# Side-chain swaps in a nanobody against barrier-to-autointegration factor

A tryptophan near the C-terminus of barrier-to-autointegration factor, a DNA-binding protein taken here from ray-finned fish, was the most distinctive residue of the site, the only aromatic side chain on a surface rich in leucine.

Target sequence: MSTTSRKYATFVSEPMLNKSVRAVPGVGDVLGRRLETRQHSQATNLLGVYLQTGRNQNKFCHWMNENCGANRQQASRSFKAMSEWSDQNL

Starting nanobody: QVQLQESGGGLVQAGSSLRLACAATGSISSDAFMGWYRQAPGKQRGMVAIILPGGIIVYADSVKGRFTISRDNAKNTVYLQMNSLKPEDTATYYCHALDYERVGGKIENFPYWGQGTQVTVSS

This is the structural model for those sequences.
Amino acid sequence: MSTTSRKYATFVSEPMLNKSVRAVPGVGDVLGRRLETRQHSQATNLLGVYLQTGRNQNKFCHWMNENCGANRQQASRSFKAMSEWSDQNL
Amino acid sequence: QVQLQESGGGLVQAGSSLRLACAATGSISSDAFMGWYRQAPGKQRGMVAIILPGGIIVYADSVKGRFTISRDNAKNTVYLQMNSLKPEDTATYYCHALDYERVGGKIENFPYWGQGTQVTVSS
Repeated sequence: MSTTSRKYATFVSEPMLNKSVRAVPGVGDVLGRRLETRQHSQATNLLGVYLQTGRNQNKFCHWMNENCGANRQQASRSFKAMSEWSDQNL
Repeated sequence: QVQLQESGGGLVQAGSSLRLACAATGSISSDAFMGWYRQAPGKQRGMVAIILPGGIIVYADSVKGRFTISRDNAKNTVYLQMNSLKPEDTATYYCHALDYERVGGKIENFPYWGQGTQVTVSS
């Protein structure tokens, strides 16, 4: 399995508290650094965005593009991880 | 062991206000996720409002501007102030907490649910 698959599996199976935003699938060093400068350094900050969009993929992906330059594939990966985590925990 | 107890529900007229409280017995982290969910007959349970770590607050679109969630850590209590109530708000309201604990070198989630309090809004 690729390292991307392990990152995804780890994220959705573990508690989110105190996780860096860079632990979110689809968020690497470049996007992570941009999000950190916008006060979104924690995975829970992106969870808040996900929930604020009403769990809507298009709204979430738009926010990710506007706020850190994520392309659709990166943002959709983050969305799916947040959705799966939320279904299991919230 | 943590237990959540809701209070403040009741039967009210449309346009009225209610304040729900959820008291946690036992020790719960100030970083726990805490929130309110509701379920009407024949519908799925849905989020109403949630407080995330760092003071992040999220509301369902249907309650924005009318409901306010707050948390008093000294009292281990979360509140839901519900203003301008509508018949569509009729539901059982459940308190939810998601806490964390290290178990055997691994951090685990511990979800807690209250037994629910009924809110009925008549037209």

All structures were predicted, and every outcome came from comparing computed interfaces rather than from measurement. Numbering runs sequentially along each chain and follows no antibody scheme.

At the start, that tryptophan, target Trp85, lay against binder Phe33 and Leu98. The nanobody's third binding loop, CDR3, also met target Pro15, Leu17 and Asn89, while CDR2 rested on the target helix spanning Thr44 to Gln52. Each design applied its swaps to the running best, initially the starting nanobody.

## Phenylalanine in place of Tyr100, glutamine in place of Asn109

This design ranked higher and became the running best, carrying both CDR3 swaps forward. Phe100 kept tyrosine's contact with target Leu17 and added Pro15, suggesting that a ring without the hydroxyl suited this nonpolar loop. Gln109, like asparagine, touched target Pro15 and hydrogen-bonded to Asn89. Elsewhere, binder Phe33 gained target Thr44, and binder Leu52 lost target Leu51. Neither swap could be credited alone.

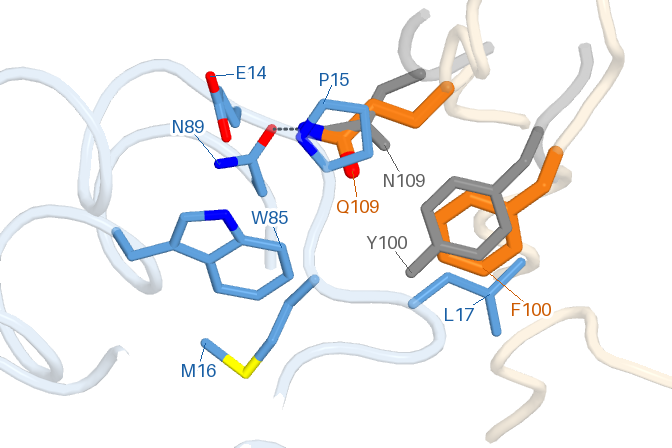
Phe100 and Gln109 (orange) replace tyrosine and asparagine (gray) beside target Pro15, Leu17 and Asn89 (blue). Only one of the repeated predictions is pictured each time, with dashes for its possible hydrogen bonds; only those that persist from model to model count as bonds in the text.

## Phenylalanine in place of Leu52, valine in place of Tyr59

Predicted binding was much weaker. In CDR2, Phe52 added target Leu51 to leucine's contact with Leu47, and the backbone of Val59 formed a new hydrogen bond to target Gln52. However, binder Phe33 lost target Leu47, perhaps crowded out by the new ring.

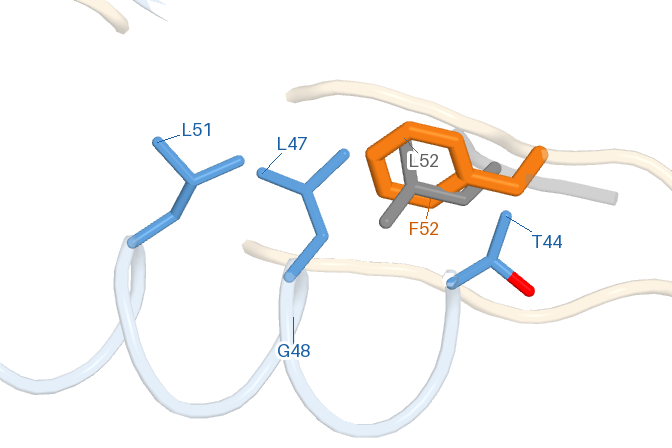
Phenylalanine replaces Leu52 near target Leu47 and Leu51.

## Glutamine in place of His96, threonine in place of Gln109

These CDR3 swaps reduced predicted binding. His96 had rested against target Leu90, which glutamine only grazed. Thr109 lost the hydrogen bond to target Asn89 and most of the contact with Pro15, plausibly because it was too short.

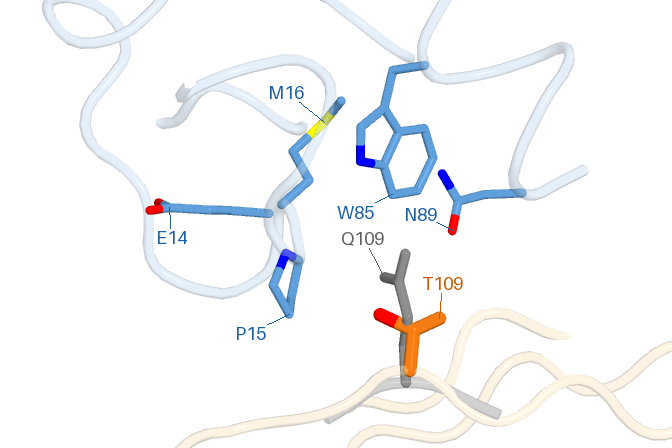
Threonine replaces Gln109 near target Pro15 and Asn89.

## Tyrosine in place of Phe33, proline in place of Leu52, threonine in place of Pro53 and Ile107

The design ranked far lower. It could not be placed reliably on the target, so its contacts were unknown. The replaced residues had covered target Pro15, Leu17, Thr44, Leu47 and Trp85, a largely nonpolar surface that may have tolerated three new hydroxyls poorly.

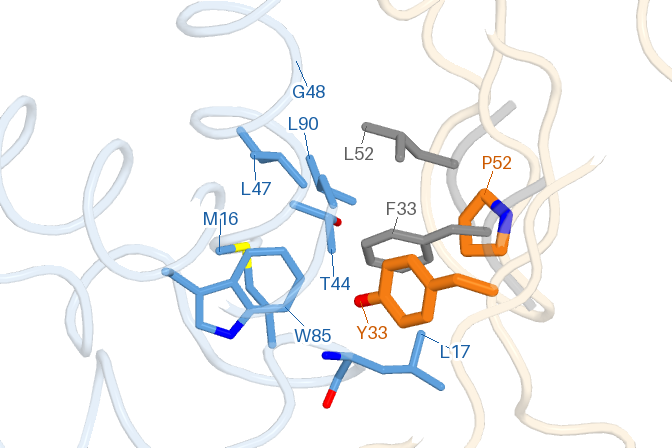
Tyrosine replaces Phe33 and proline replaces Leu52, shown with target Leu47 and Trp85.

## Leucine in place of Pro53, glutamine in place of Leu98

Predicted affinity decreased sharply. Leu53 preserved proline's contact with target Leu17, but Gln98 left target Trp85 to hydrogen-bond with Asn89, and binder His96 lost target Leu90. The polar bond apparently did not repay the lost hydrophobic packing.

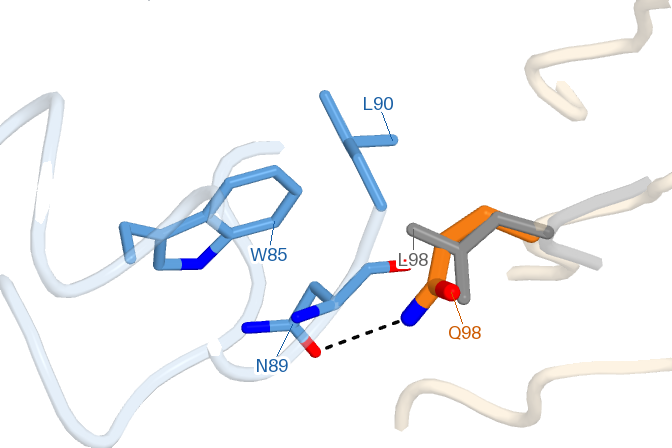
Glutamine replaces Leu98 near target Trp85, Asn89 and Leu90.

## Leucine in place of Ile56, phenylalanine in place of Ile107

This pair ranked below the running best. Ile56 had sat against target Asn45, whereas the differently branched leucine only skimmed the helix. Phe107 kept target Pro15 and added Leu17, so the cost may have come from looser helix contact or from the ring's bulk.

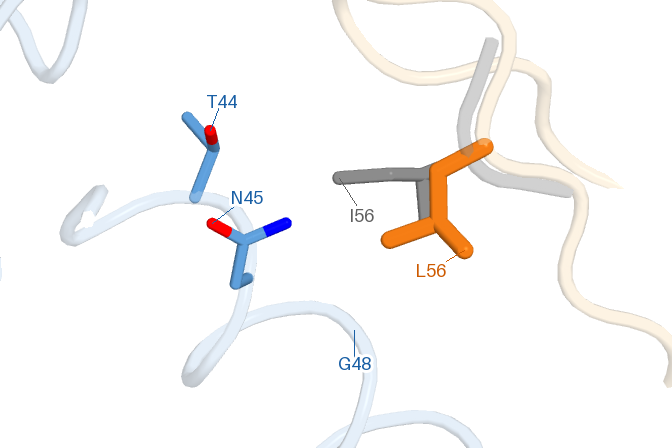
Leucine replaces Ile56 near target Thr44, Asn45 and Gly48.

## Leucine in place of Phe33, alanine in place of Val58, asparagine in place of Leu98, aspartate in place of Glu108

The swaps were predicted to destabilize the complex greatly. No dependable binding arrangement emerged. Phe33 and Leu98, the partners of target Trp85, had changed together, and Val58, which had covered target Gly48, Leu51 and Gln52, was shortened. Too much nonpolar surface was probably removed.

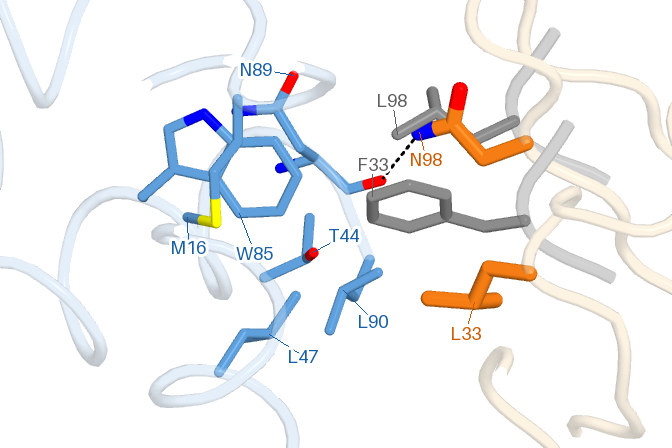
Leucine replaces Phe33 and asparagine replaces Leu98, shown with target Leu47 and Trp85.

## Threonine in place of Asp31, tyrosine in place of Leu52, leucine in place of Ile107 and Glu108

Predicted binding was greatly reduced. Binder positions 31, 107 and 108 kept their contacts. Tyr52 abandoned target Leu47 for Thr44 and hydrogen-bonded to the backbone of Thr44 and Gly48, again suggesting that polar bonds were poor substitutes for hydrophobic packing.

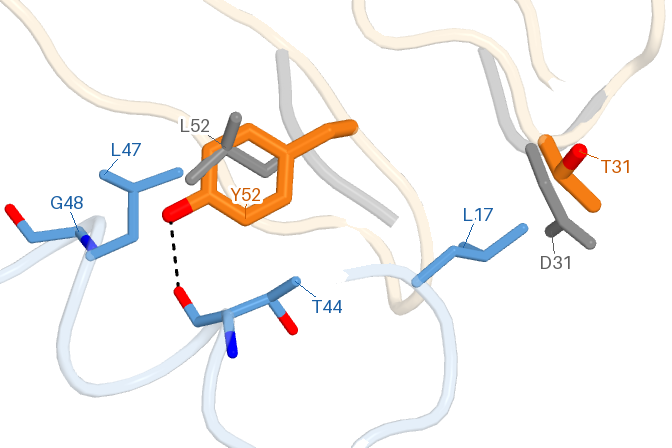
Tyrosine replaces Leu52 and threonine replaces Asp31 near target Leu17, Thr44 and Gly48.

## Tyrosine in place of Ile50 and Leu98, serine in place of Val58, methionine in place of Phe100

This combination ranked much lower. Tyr98 reached beyond target Trp85 to Leu17, Asn89 and Leu90, but binder Gln109 lost its hydrogen bond, possibly through crowding. Tyr50 exchanged target Leu51 for Leu90, Ser58 scarcely reached the helix, and Met100 lost target Pro15.

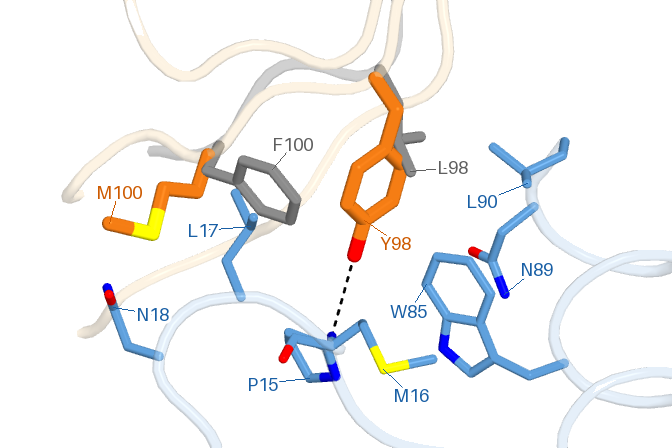
Tyrosine replaces Leu98 and methionine replaces Phe100 near target Leu17, Trp85 and Asn89.

## Serine in place of Pro53 and Gln109, leucine in place of Ile56, glutamine in place of Phe100

Predicted affinity fell steeply. The nanobody shifted, and although Gln100 retained target Pro15 and Leu17, the other new side chains made only glancing contacts. Ser109 lost the bond to target Asn89, as threonine had, consistent with a need for length there.

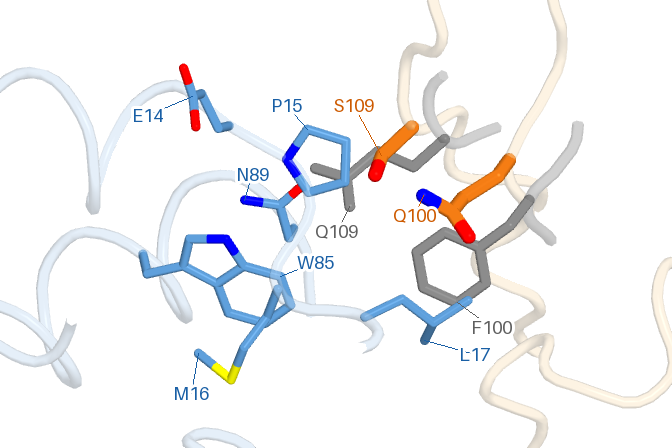
Serine replaces Gln109 and glutamine replaces Phe100 near target Pro15, Leu17 and Asn89.

## Serine in place of Ile56 and Val58

With two serines, predicted binding was far weaker. Ser56 lost target Asn45, and Ser58 kept target Gln52 but gave up Gly48 and Leu51. These small polar side chains presumably left the helix poorly covered.

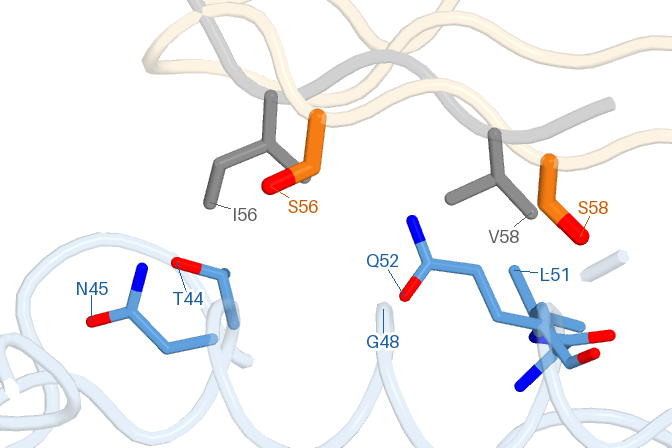
Serines replace Ile56 and Val58 near target Asn45, Gly48, Leu51 and Gln52.

## Phenylalanine in place of Asp31, glutamate in place of Ile56

The design ranked lower. In CDR1, Phe31 touched target Leu17 as aspartate had, while Glu56 merely brushed target Asn45 and Gly48. Binder His96 and Trp113 gained contacts at the target's C-terminus, but binder Phe33 lost target Thr44 and binder Leu52 lost target Leu47. The losses along the helix seemingly mattered more.

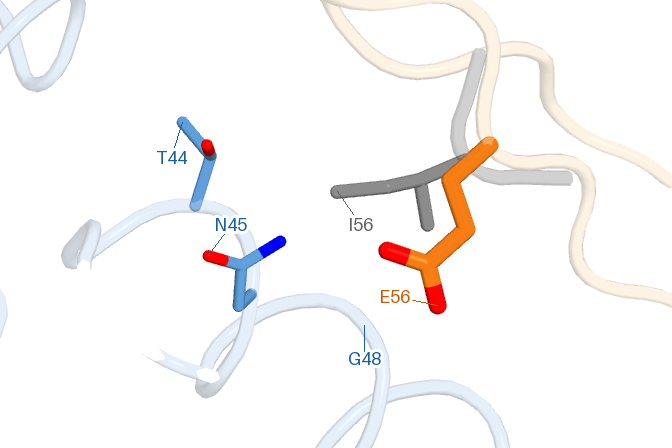
Glutamate replaces Ile56 near target Asn45 and Gly48.

## Phenylalanine in place of Ile56, isoleucine in place of Leu98, leucine in place of Phe100, glutamine in place of Glu108

A large decrease in predicted affinity followed. Phe56 moved from target Asn45 to Gly48 and Gln52, Ile98 traded target Trp85 for Asn89, and Leu100 lost target Pro15. Position 108 stayed peripheral. The other three positions remained hydrophobic, which suggested that shape mattered too.

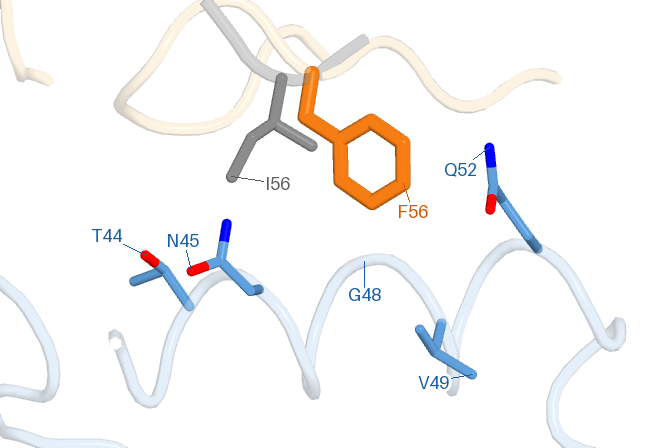
Phenylalanine replaces Ile56 near target Asn45, Gly48 and Gln52.

## Glutamine in place of Leu52, asparagine in place of Pro53, leucine in place of Phe100, methionine in place of Glu108

These swaps were predicted to destabilize the complex severely. The new CDR2 amides gave up the packing against target Leu47 and Leu17, Leu100 again lost target Pro15, and Met108 remained marginal. Fresh contacts from binder Phe33 and Ile56 apparently could not compensate.

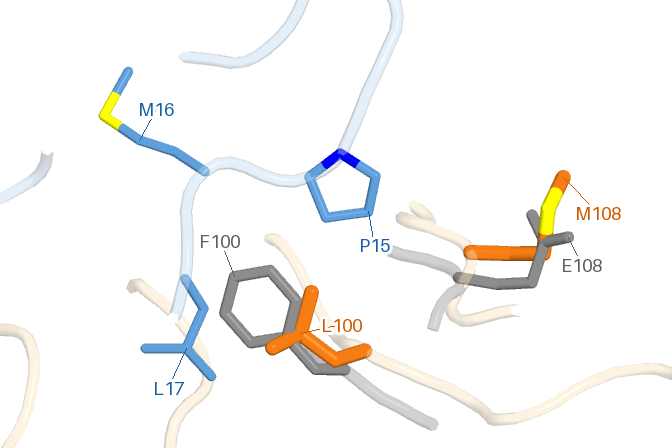
Leucine replaces Phe100 and methionine replaces Glu108 near target Pro15 and Leu17.

## Tyrosine in place of Pro53, histidine in place of Val58

The pair ranked far below the running best. Tyr53 kept target Leu17, added Gln42 and hydrogen-bonded to Asn18. His58 held target Leu51 but lost Gly48 and Gln52. Glycine leaves a shallow hollow on a helix, which compact valine may have fitted better.

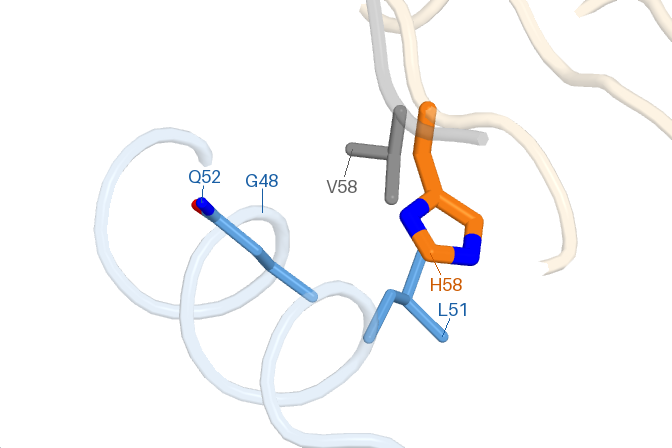
Histidine replaces Val58 near target Gly48, Leu51 and Gln52.

## Glutamate in place of Asp31, serine in place of Pro53, proline in place of Gly54, asparagine in place of Ile56

Predicted binding was essentially unchanged, and the swaps were not kept. Glu31 retained target Leu17, Ser53 lost it, position 54 still made no lasting contact, and binder Phe33 lost target Leu47. Asn56 exchanged packing against target Asn45 for a hydrogen bond to the Thr44 backbone, perhaps offsetting those losses.

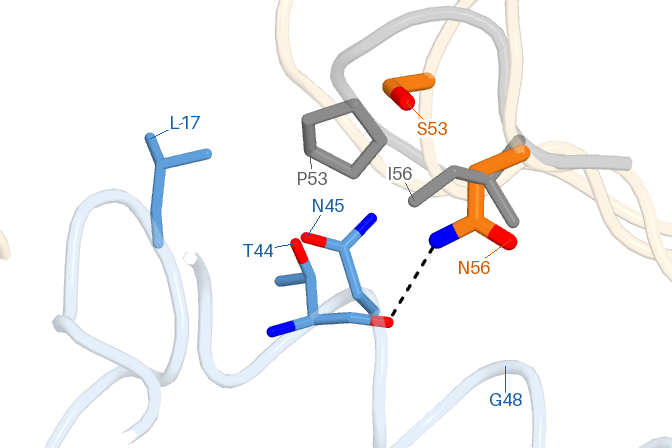
Asparagine replaces Ile56 and serine replaces Pro53 near target Leu17, Thr44 and Asn45.

## Leucine in place of Met34 and Ile107, isoleucine in place of Val103, tyrosine in place of Glu108

Predicted binding improved, and all four swaps entered the running best. Leu107 kept target Pro15 and added Leu17, while binder Ile50 regained target Leu90. Positions 34 and 103 stayed off the interface, and Tyr108, like glutamate, only grazed target Pro15. The added nonpolar packing may have helped, but no swap was isolated, and Leu107 had also appeared in a much lower-ranked design.

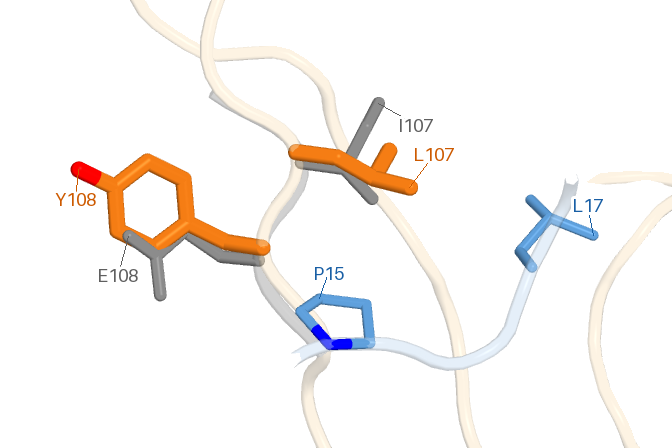
Leucine replaces Ile107 and tyrosine replaces Glu108 near target Pro15 and Leu17.

## Tyrosine in place of Val58, phenylalanine in place of Leu107

Against the new running best, predicted affinity decreased. Tyr58 lost target Gly48, and Phe107 exchanged target Leu17 for Asn18. Binder Met47 and Ile50 both parted from target Leu51, as though the larger ring at 58 had disturbed its neighbours.

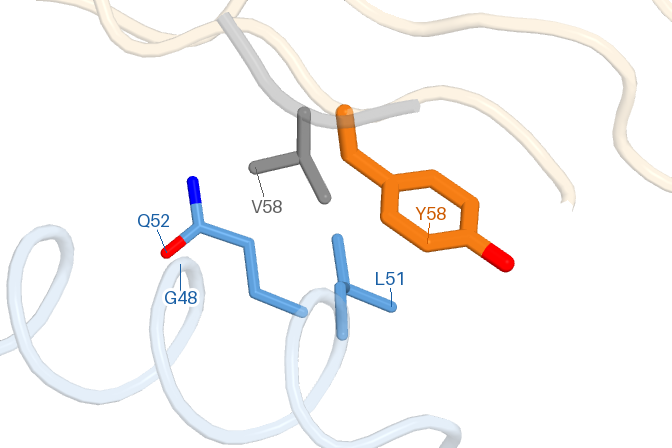
Tyrosine replaces Val58 near target Gly48, Leu51 and Gln52.

## Serine in place of Leu52, arginine in place of Ile56, Tyr59 and Leu107

This design ranked far lower. Its position on the target was too uncertain to interpret. Serine and three long, charged side chains were probably ill suited to a surface that included target Pro15, Leu17 and Leu47, previously covered by the two leucines.

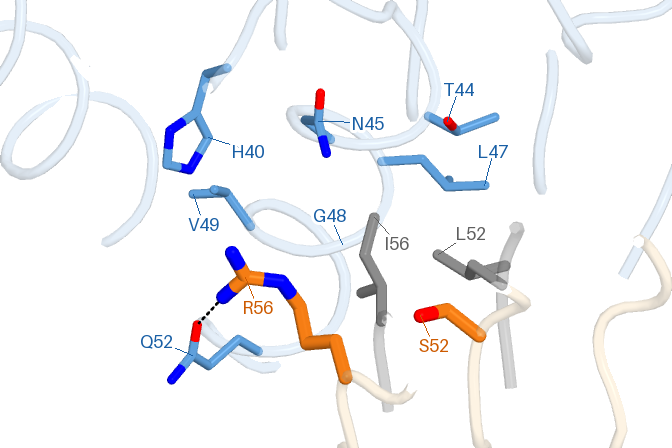
Arginine replaces Ile56 and serine replaces Leu52, shown with target Asn45 and Leu47.

## The final design and what the predictions favored

The best design overall ranked higher than the start. It combined Phe100 and Gln109 with the later Leu34, Ile103, Leu107 and Tyr108.

Final sequence: QVQLQESGGGLVQAGSSLRLACAATGSISSDAFLGWYRQAPGKQRGMVAIILPGGIIVYADSVKGRFTISRDNAKNTVYLQMNSLKPEDTATYYCHALDFERIGGKLYQFPYWGQGTQVTVSS

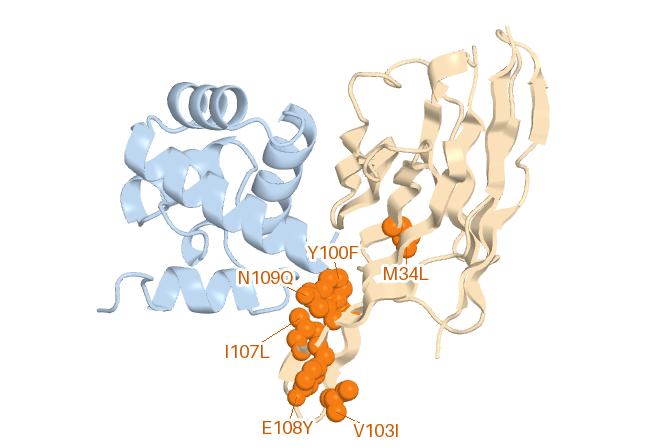
The final complex, with the target pale blue, the binder pale orange and side chains that differ from the start as orange spheres.

Because swaps always came in groups, preferences at single positions remained inferences. The predictions favored a hydrophobic centre, with binder Phe33 and Leu98 against target Trp85, and binder Tyr37, Ile50 and His96 around target Leu90. Along the helix, they favored aliphatic side chains of modest size: leucine at 52 for target Leu47, valine at 58 for target Gly48, Leu51 and Gln52, and isoleucine at 56 for target Asn45, although asparagine at 56 was tolerated in one combination. Target Pro15 and Leu17 were best served by phenylalanine at 100 and leucine at 107, and target Asn89 by an amide at 109 long enough to hydrogen-bond.

The predictions disfavored rings or small polar residues at binder positions 52 and 58, every tested replacement of Phe33 or Leu98, charge at 56, and short hydroxyl side chains at 109. Designs that gained hydrogen bonds while giving up close nonpolar packing generally ranked lower.